Substitutions in a nanobody against a ClbS/DfsB family protein

The target is a ClbS/DfsB family four-helix bundle protein from Chloroflexota: MMAVPIAKVVLLDNIQTGYKQFETMLAPLSEEQMITPNVNGAWSIKDNIAHLTSWQSYVLRQLQGVMTGKEPPEFLPGLSTEDEENEHFYQENKDRPLSEVLAAFRVSYQRVLASVQSMSEETLNAPFPWEEGRIVWTLIAGNTYGHYQEHGNIIERWLA

The starting nanobody, numbered sequentially along its chain: QWQLVESGGGLVQAGGSLRLSCTASGFTVSINDMAWYRQTAGNEREWVAFININGSTHYAKSVKGRFTISRDNAKNTVYLQMNSLKPEDTAVYYCATFGLGGRRRGFVPYWGQGTPVTVSS

The two are predicted to dock like this:
Amino acid sequence: MMAVPIAKVVLLDNIQTGYKQFETMLAPLSEEQMITPNVNGAWSIKDNIAHLTSWQSYVLRQLQGVMTGKEPPEFLPGLSTEDEENEHFYQENKDRPLSEVLAAFRVSYQRVLASVQSMSEETLNAPFPWEEGRIVWTLIAGNTYGHYQEHGNIIERWLA
Amino acid sequence: QWQLVESGGGLVQAGGSLRLSCTASGFTVSINDMAWYRQTAGNEREWVAFININGSTHYAKSVKGRFTISRDNAKNTVYLQMNSLKPEDTAVYYCATFGLGGRRRGFVPYWGQGTPVTVSS
Repeated sequence: MMAVPIAKVVLLDNIQTGYKQFETMLAPLSEEQMITPNVNGAWSIKDNIAHLTSWQSYVLRQLQGVMTGKEPPEFLPGLSTEDEENEHFYQENKDRPLSEVLAAFRVSYQRVLASVQSMSEETLNAPFPWEEGRIVWTLIAGNTYGHYQEHGNIIERWLA
Repeated sequence: QWQLVESGGGLVQAGGSLRLSCTASGFTVSINDMAWYRQTAGNEREWVAFININGSTHYAKSVKGRFTISRDNAKNTVYLQMNSLKPEDTAVYYCATFGLGGRRRGFVPYWGQGTPVTVSS
């Protein structure tokens, strides 16, 4: 795989800016707006936030593996497609209170940010030890600011 | 499909200036992170400049103060203005963006074909 280096300061700035932009979009919304279903498919805004959190938890698991040198156990054994994994997360979180979903999102964001801050630029630019085709920073970026932008666009279209 | 086409490379004397262009199709530059990289023979590509979706810019230490990344949203184009060029800036310059490859993959890079820049003494 061709090297795709990023500066650590750029990755950190993108994660923080993306998160702040997403939170700014949420700030004027009422609880009623955030729990109203059918923003995209069956999902409410709350469900979209839980979805973001679930994938950040996946990233944290992978990063723990990098830091310990041990490949993590299979994520969601028995599920074979991303659609099945997303449906699992939706069902797992759909009845959680909004305040709990928001707090979990914030905590998981803070943990990803702290993990990146603790890692060397070299480690961030290297492949995962168990999968050479996947570069550490690209997994982080795609499941943080890339993911915030994707779902932020969905939510904004619905609000318009 | 996403495409990036670089242009504006060429031969220039040290101390001179050159502006590279990167025109995108299949996506909108204003809502994607855009970057310039460069590569010399026998070496890995190195990052040069980055502009994120909110307009924040970042530069490699070796080019800070001399190079400026910018974008023109109406033309769907990203620029690299290169001033005070040095022979060490000789390289093939690549424009890049990053798209989503799925949750387990994360971002995947998209590259242009590159535009060569030669800085003579």

All structures and binding outcomes here are computed predictions, not laboratory measurements.

1. After Phe107→Leu in CDR3, does the binder hold the target more or less avidly? Result: More avidly, by prediction, and this variant becomes the current lead. Leucine keeps the backbone hydrogen bond to target Thr138 and still rests against Thr138, Ala141 and Gly142, though it gives up the ring's contacts with target Tyr145 and Gly146. Alanine and glycine leave a helix surface shallow, so a smaller side chain may settle there more comfortably.

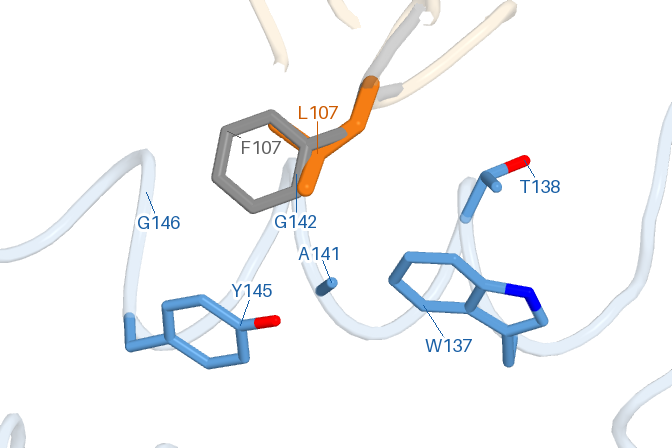
Phe107→Leu beside target Thr138, Ala141 and Gly142, with the old side chain gray, the new one orange and target residues blue. These views use one predicted model apiece and draw its polar contacts as dashes; some don't hold up in repeat predictions, and the text doesn't count them.

2. If we can afford only variants that improve binding, does Ile31→Thr in CDR1 with Gly106→Ala in CDR3 qualify? Result: It qualifies; predicted binding goes up, and both are carried forward. Ile31 has no stable contact in the current lead, whereas Thr31 makes a backbone hydrogen bond to target Gln149. Gly106 only grazes the surface, but alanine's methyl group meets target Arg134, Thr138 and Leu139. Either substitution could account for the gain.

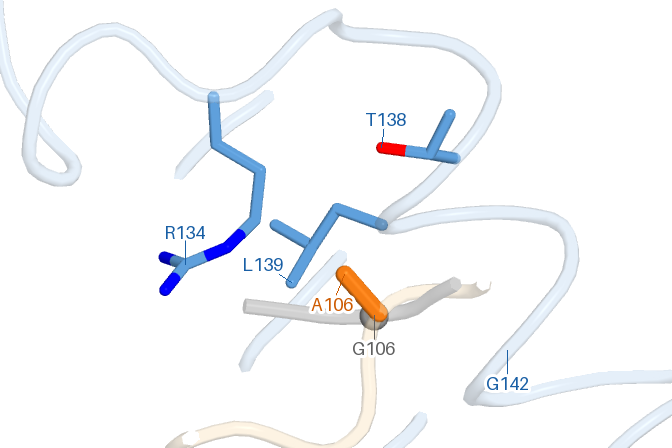
Gly106→Ala near target Arg134, Thr138 and Leu139.

3. Does Ile53→Phe in CDR2 retain, exceed or fall short of the current lead's binding? Result: It exceeds it in the prediction and is kept. Isoleucine scarcely reaches target Gln21 and Gln149, while phenylalanine lies against target Asn14, Thr17, Gly18 and Tyr145. A broad ring probably suits the space that Gly18, having no side chain, leaves open.

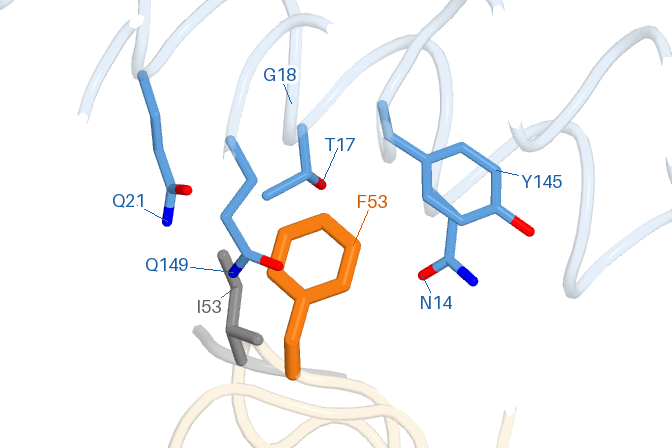
Ile53→Phe with target Asn14, Thr17, Gly18 and Tyr145.

4. With Leu100→Ile and Leu107→Tyr, both in CDR3, is binding more or less avid? Result: Less avid, as modelled, so both leucines stay. Leu100 touches target Gly142, Gly146 and Glu150, but isoleucine, which branches closer to the backbone, keeps only Gly146. Tyr107 adds contacts with target Thr138 and Gly146, yet returns a ring to the place where phenylalanine fared worse than leucine. The cost could come from either position.

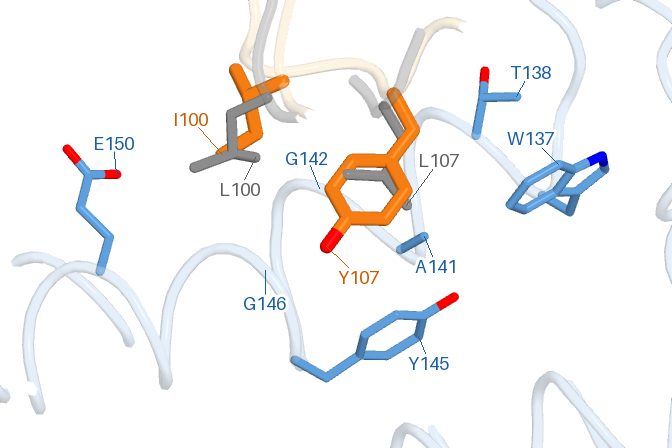
Leu100→Ile and Leu107→Tyr along target Thr138, Gly142, Gly146 and Glu150.

5. On a budget reserved for improvements, does Asn52→Arg in CDR2 earn a place? Result: It does not; predicted binding drops sharply, and Asn52 stays. Asparagine hydrogen-bonds to target Asp13 and Asn14, whereas arginine bonds to Asn14 and Thr17. The neighbours suffer too: binder Asp33 and Phe53 lose touch with target Asn14, and binder Phe50 with target Ile6. The long side chain seems to unsettle a closely fitted patch.

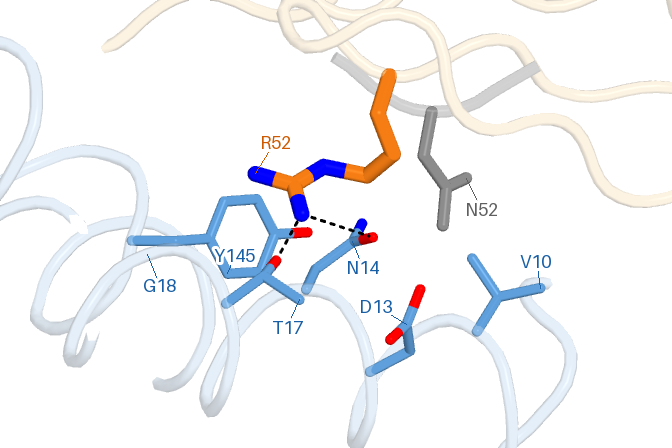
Asn52→Arg beside target Asp13, Asn14 and Thr17.

6. Does Phe50→Arg in CDR2 match, surpass or fall below the current lead? Result: Its computed binding falls far below, and it is dropped. Phenylalanine covers target Ile6 and Val10, while arginine reaches only Ile6. Binder Trp47 also loses target Ala7, and binder Asn52 and His58 lose their hydrogen bonds to target Asp13. Placing a charge against these hydrophobic side chains is probably costly.

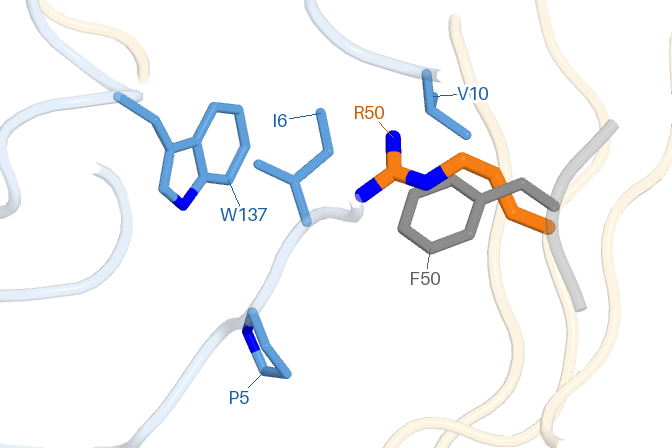
Phe50→Arg next to target Ile6 and Val10.

7. After Asp33→Val in CDR1, Phe53→Trp in CDR2 and Arg105→Asn in CDR3, does the binder bind more or less avidly? Result: More avidly, the prediction suggests, and all three enter the current lead. Trp53 keeps phenylalanine's contacts and, with its ring NH available, adds a hydrogen bond to target Gln21. Val33 gives up aspartate's hydrogen bond to target Asn14 and hardly meets the surface. Asn105 stays against target His147, trading salt bridges with target Glu82 and Glu150 for a hydrogen bond to target Asn143. We cannot credit any one substitution.

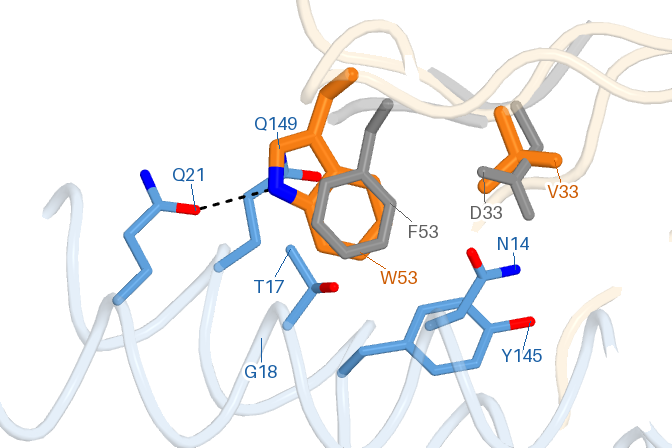
Phe53→Trp and Asp33→Val near target Asn14, Gln21 and Tyr145.

8. If only gains are worth paying for, does Asn105→Phe in CDR3 qualify? Result: It does not; predicted binding is flat, so Asn105 remains. The ring loses the hydrogen bond to target Asn143, keeps contact with target His147 and reaches target Trp55 and Glu82. The new packing may simply offset the lost polar interaction.

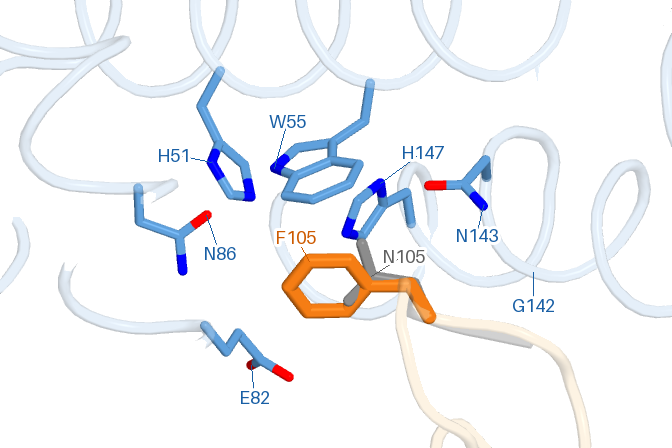
Asn105→Phe among target Trp55, Glu82, Asn143 and His147.

9. Does Trp53→Asn in CDR2 retain, exceed or fall short of the current lead's binding? Result: It is predicted to fall short, and tryptophan stays. Asparagine still hydrogen-bonds to target Gln21, but no longer covers target Asn14, Thr17, Gly18 and Tyr145. Taken with trial 3, this suggests that the position's value lies mainly in its aromatic surface.

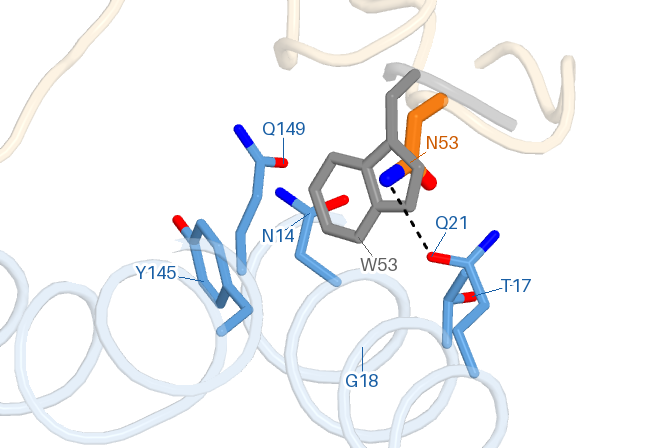
Trp53→Asn with target Thr17, Gly18, Gln21 and Tyr145.

10. Does the charge reversal Arg104→Asp in CDR3 make binding more or less avid? Result: Apparently neither; modelled binding looks unchanged, and Arg104 is kept. Both residues touch target Trp55 and hydrogen-bond to target Tyr58 and, through the backbone, Asn143. Aspartate loses target Phe75 and faces a like charge at target Glu85, arginine's salt-bridge partner, but pairs with target Arg134 instead. With both charges nearby, this region may accommodate either sign.

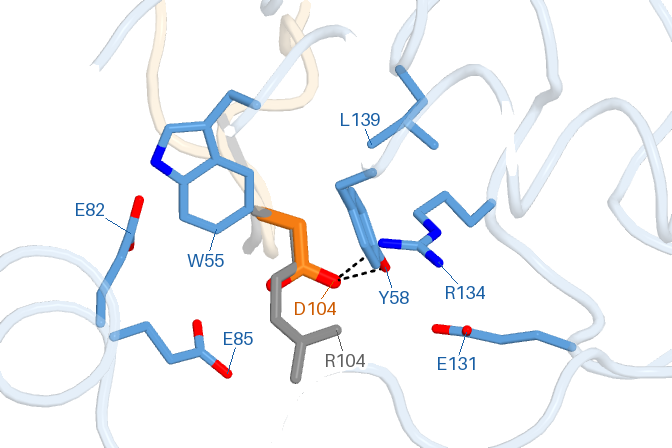
Arg104→Asp near target Trp55, Tyr58, Glu85 and Arg134.

11. With funds only for stronger binders, should we take His58→Arg in CDR2? Result: No; expected binding goes down, and His58 stays. Both residues lie against target Val9 and Val10. Arginine replaces histidine's packing and hydrogen bond at target Asp13 with a salt bridge, while binder Ser56 loses its own bond to that aspartate. The charge pair may not repay the arrangement it displaces.

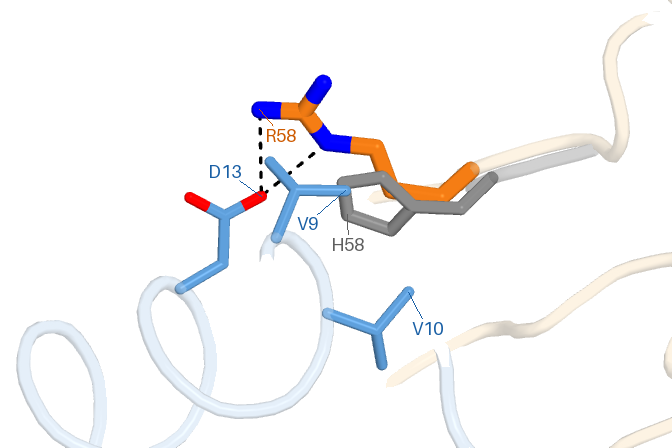
His58→Arg beside target Val9, Val10 and Asp13.

12. Does Arg103→Pro in CDR3 hold level with the current lead, beat it or trail it? Result: It holds about level in predicted binding and is not adopted. Arginine's salt bridge to target Glu85 gives way to proline's contact with target Arg134, and binder Arg104 loses its hydrogen bond to target Tyr58 and its contact with target Phe75. These interactions appear to be minor or replaceable.

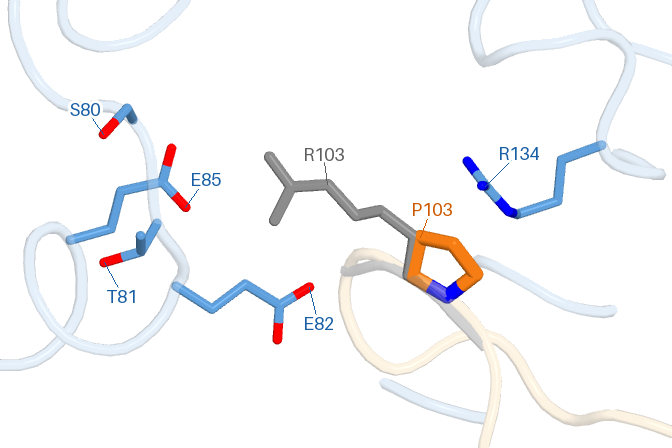
Arg103→Pro near target Glu82, Glu85 and Arg134.

13. After Phe98→Met and Leu107→Val in CDR3, is the target bound more or less avidly? Result: Far less avidly, by prediction, and neither is kept. Methionine touches target Val4 and Trp137 just as phenylalanine does. Valine preserves the backbone bond to target Thr138 but shifts from target Gly142 and Tyr145 toward Trp137 and Thr138. Methionine may fill its space less well than a rigid ring, or valine may be too short; this trial cannot separate the two.

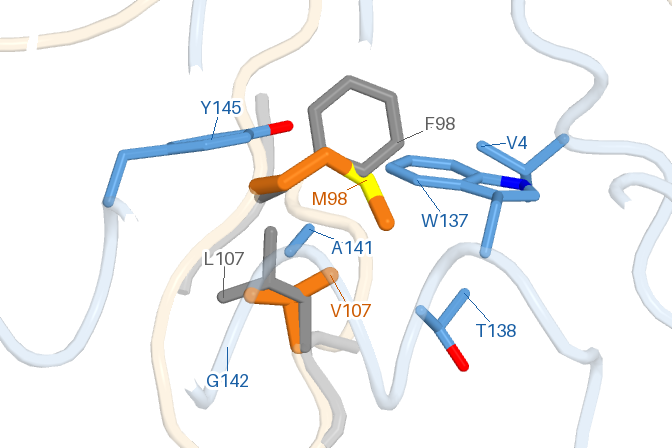
Phe98→Met and Leu107→Val with target Val4, Trp137, Ala141 and Tyr145.

14. Would a budget limited to improvements cover Trp53→Phe in CDR2 together with Asn105→Gly and Leu107→Phe in CDR3? Result: It would not; computed binding goes down, and the current lead stands. Phe53 cannot hydrogen-bond to target Gln21 through its ring, and it loses target Asn14. Gly105 gives up the bond to target Asn143 and the contact with His147, while Phe107 spreads onto target Thr138 and Gly146. Trial 1 makes Phe107 a suspect, but all three could contribute.

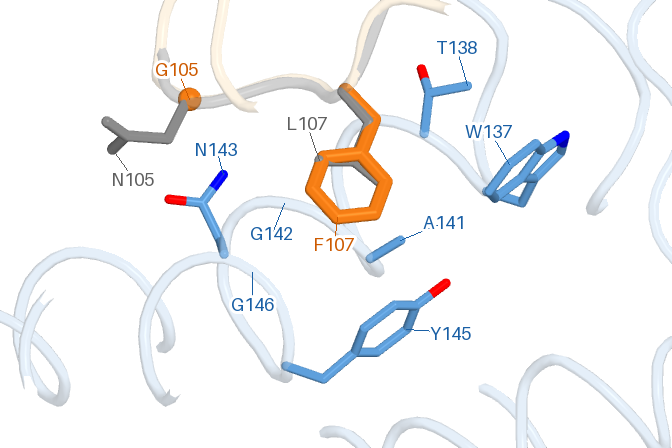
Leu107→Phe and Asn105→Gly along target Thr138, Gly142 and Asn143.

15. Does His58→Tyr in CDR2 retain, exceed or fall short of the current lead's binding? Result: It retains it, as modelled, and histidine stays. Tyrosine leans on target Val10 and Asp13, but contact with target Val9 is lost, as are the hydrogen bonds to Asp13 from binder positions 56 and 58. Since arginine fares worse here, a ring against this helix may matter more than those bonds.

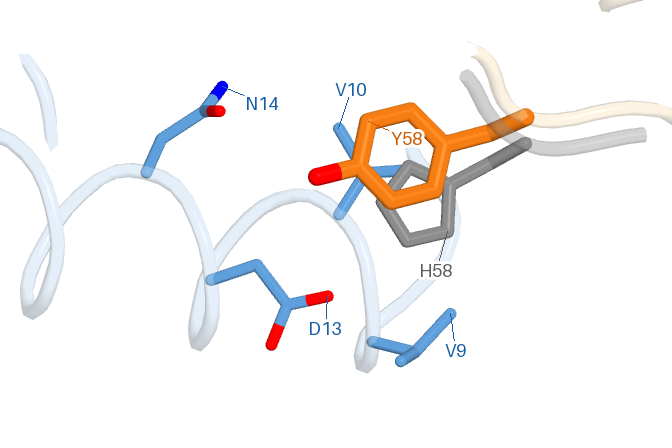
His58→Tyr beside target Val9, Val10 and Asp13.

16. With Asn105→Tyr in CDR3, does the binder bind more or less avidly? Result: Neither, it seems; predicted binding is about the same, and Asn105 remains. Tyrosine leaves target Asn143, sits among target His51, Trp55, Glu82 and His147, and makes a hydrogen bond to target Asn86 and a backbone one to Glu82. As with phenylalanine, wider contact brings no gain, and the contacts alone do not say why.

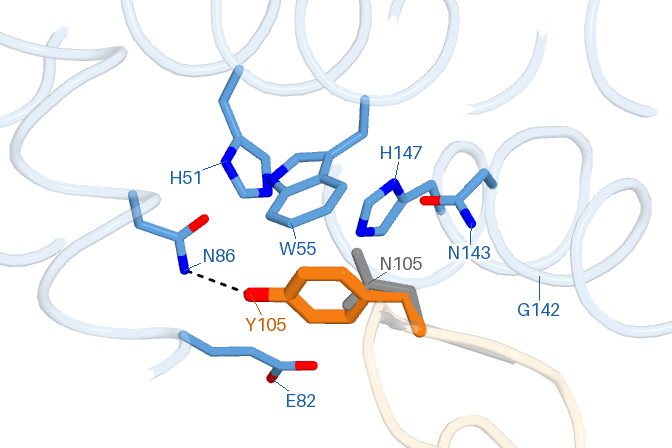
Asn105→Tyr among target His51, Trp55, Glu82, Asn86 and His147.

17. If we pay only for better binding, does Leu107→Phe in CDR3 qualify on its own? Result: It does not; predicted binding goes down, and leucine stays. Phenylalanine keeps all of leucine's contacts and adds target Thr138 and Gly146, with nothing lost elsewhere, so the contacts do not explain the decline. The outcome agrees with trial 1, however, and the ring may be too bulky to sit easily beside the backbone bond to Thr138.

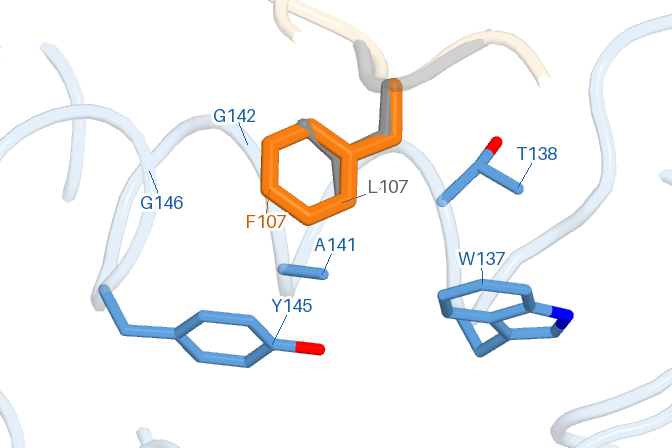
Leu107→Phe against target Thr138, Ala141, Gly142, Tyr145 and Gly146.

The best design overall comes from trial 7 and is predicted to bind far better than the start. It carries Ile31→Thr, Asp33→Val, Ile53→Trp, Arg105→Asn, Gly106→Ala and Phe107→Leu.

Its sequence is: QWQLVESGGGLVQAGGSLRLSCTASGFTVSTNVMAWYRQTAGNEREWVAFINWNGSTHYAKSVKGRFTISRDNAKNTVYLQMNSLKPEDTAVYYCATFGLGGRRNALVPYWGQGTPVTVSS

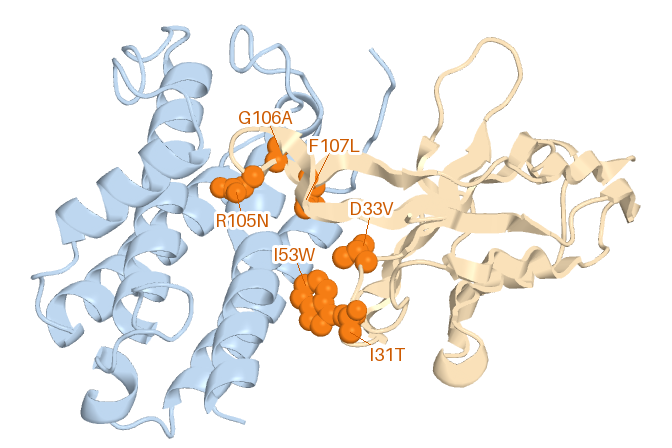
The whole final complex, with the target pale blue, the binder pale orange and side chains that differ from the start as orange spheres.

So what does this target want from a binder? In CDR2, the predictions favor a hydrophobic Phe50 over target Ile6 and Val10, a compact polar Asn52 at target Asn14, and an aromatic residue at 53 spanning target Thr17, Gly18 and Tyr145. At binder position 58, histidine and tyrosine serve about equally well.

In CDR3, they favor leucine at 107, lying over target Ala141 and Gly142 with its backbone bonded to target Thr138. Binder Phe98, Leu100 and Ala106 supply nonpolar contacts worth keeping, though each was changed only alongside other substitutions, as were Thr31 and Val33 in CDR1. Framework residues Tyr37, Trp47 and Trp111 hold the target's N-terminal loop in the model and remain untested. Binder positions 103 to 105 are more forgiving, with no single substitution tried there clearly moving predicted binding.

The predictions argue against arginine at binder positions 50, 52 and 58, a small polar residue at 53, phenylalanine and perhaps tyrosine at 107, and the pairing of Met98 with Val107.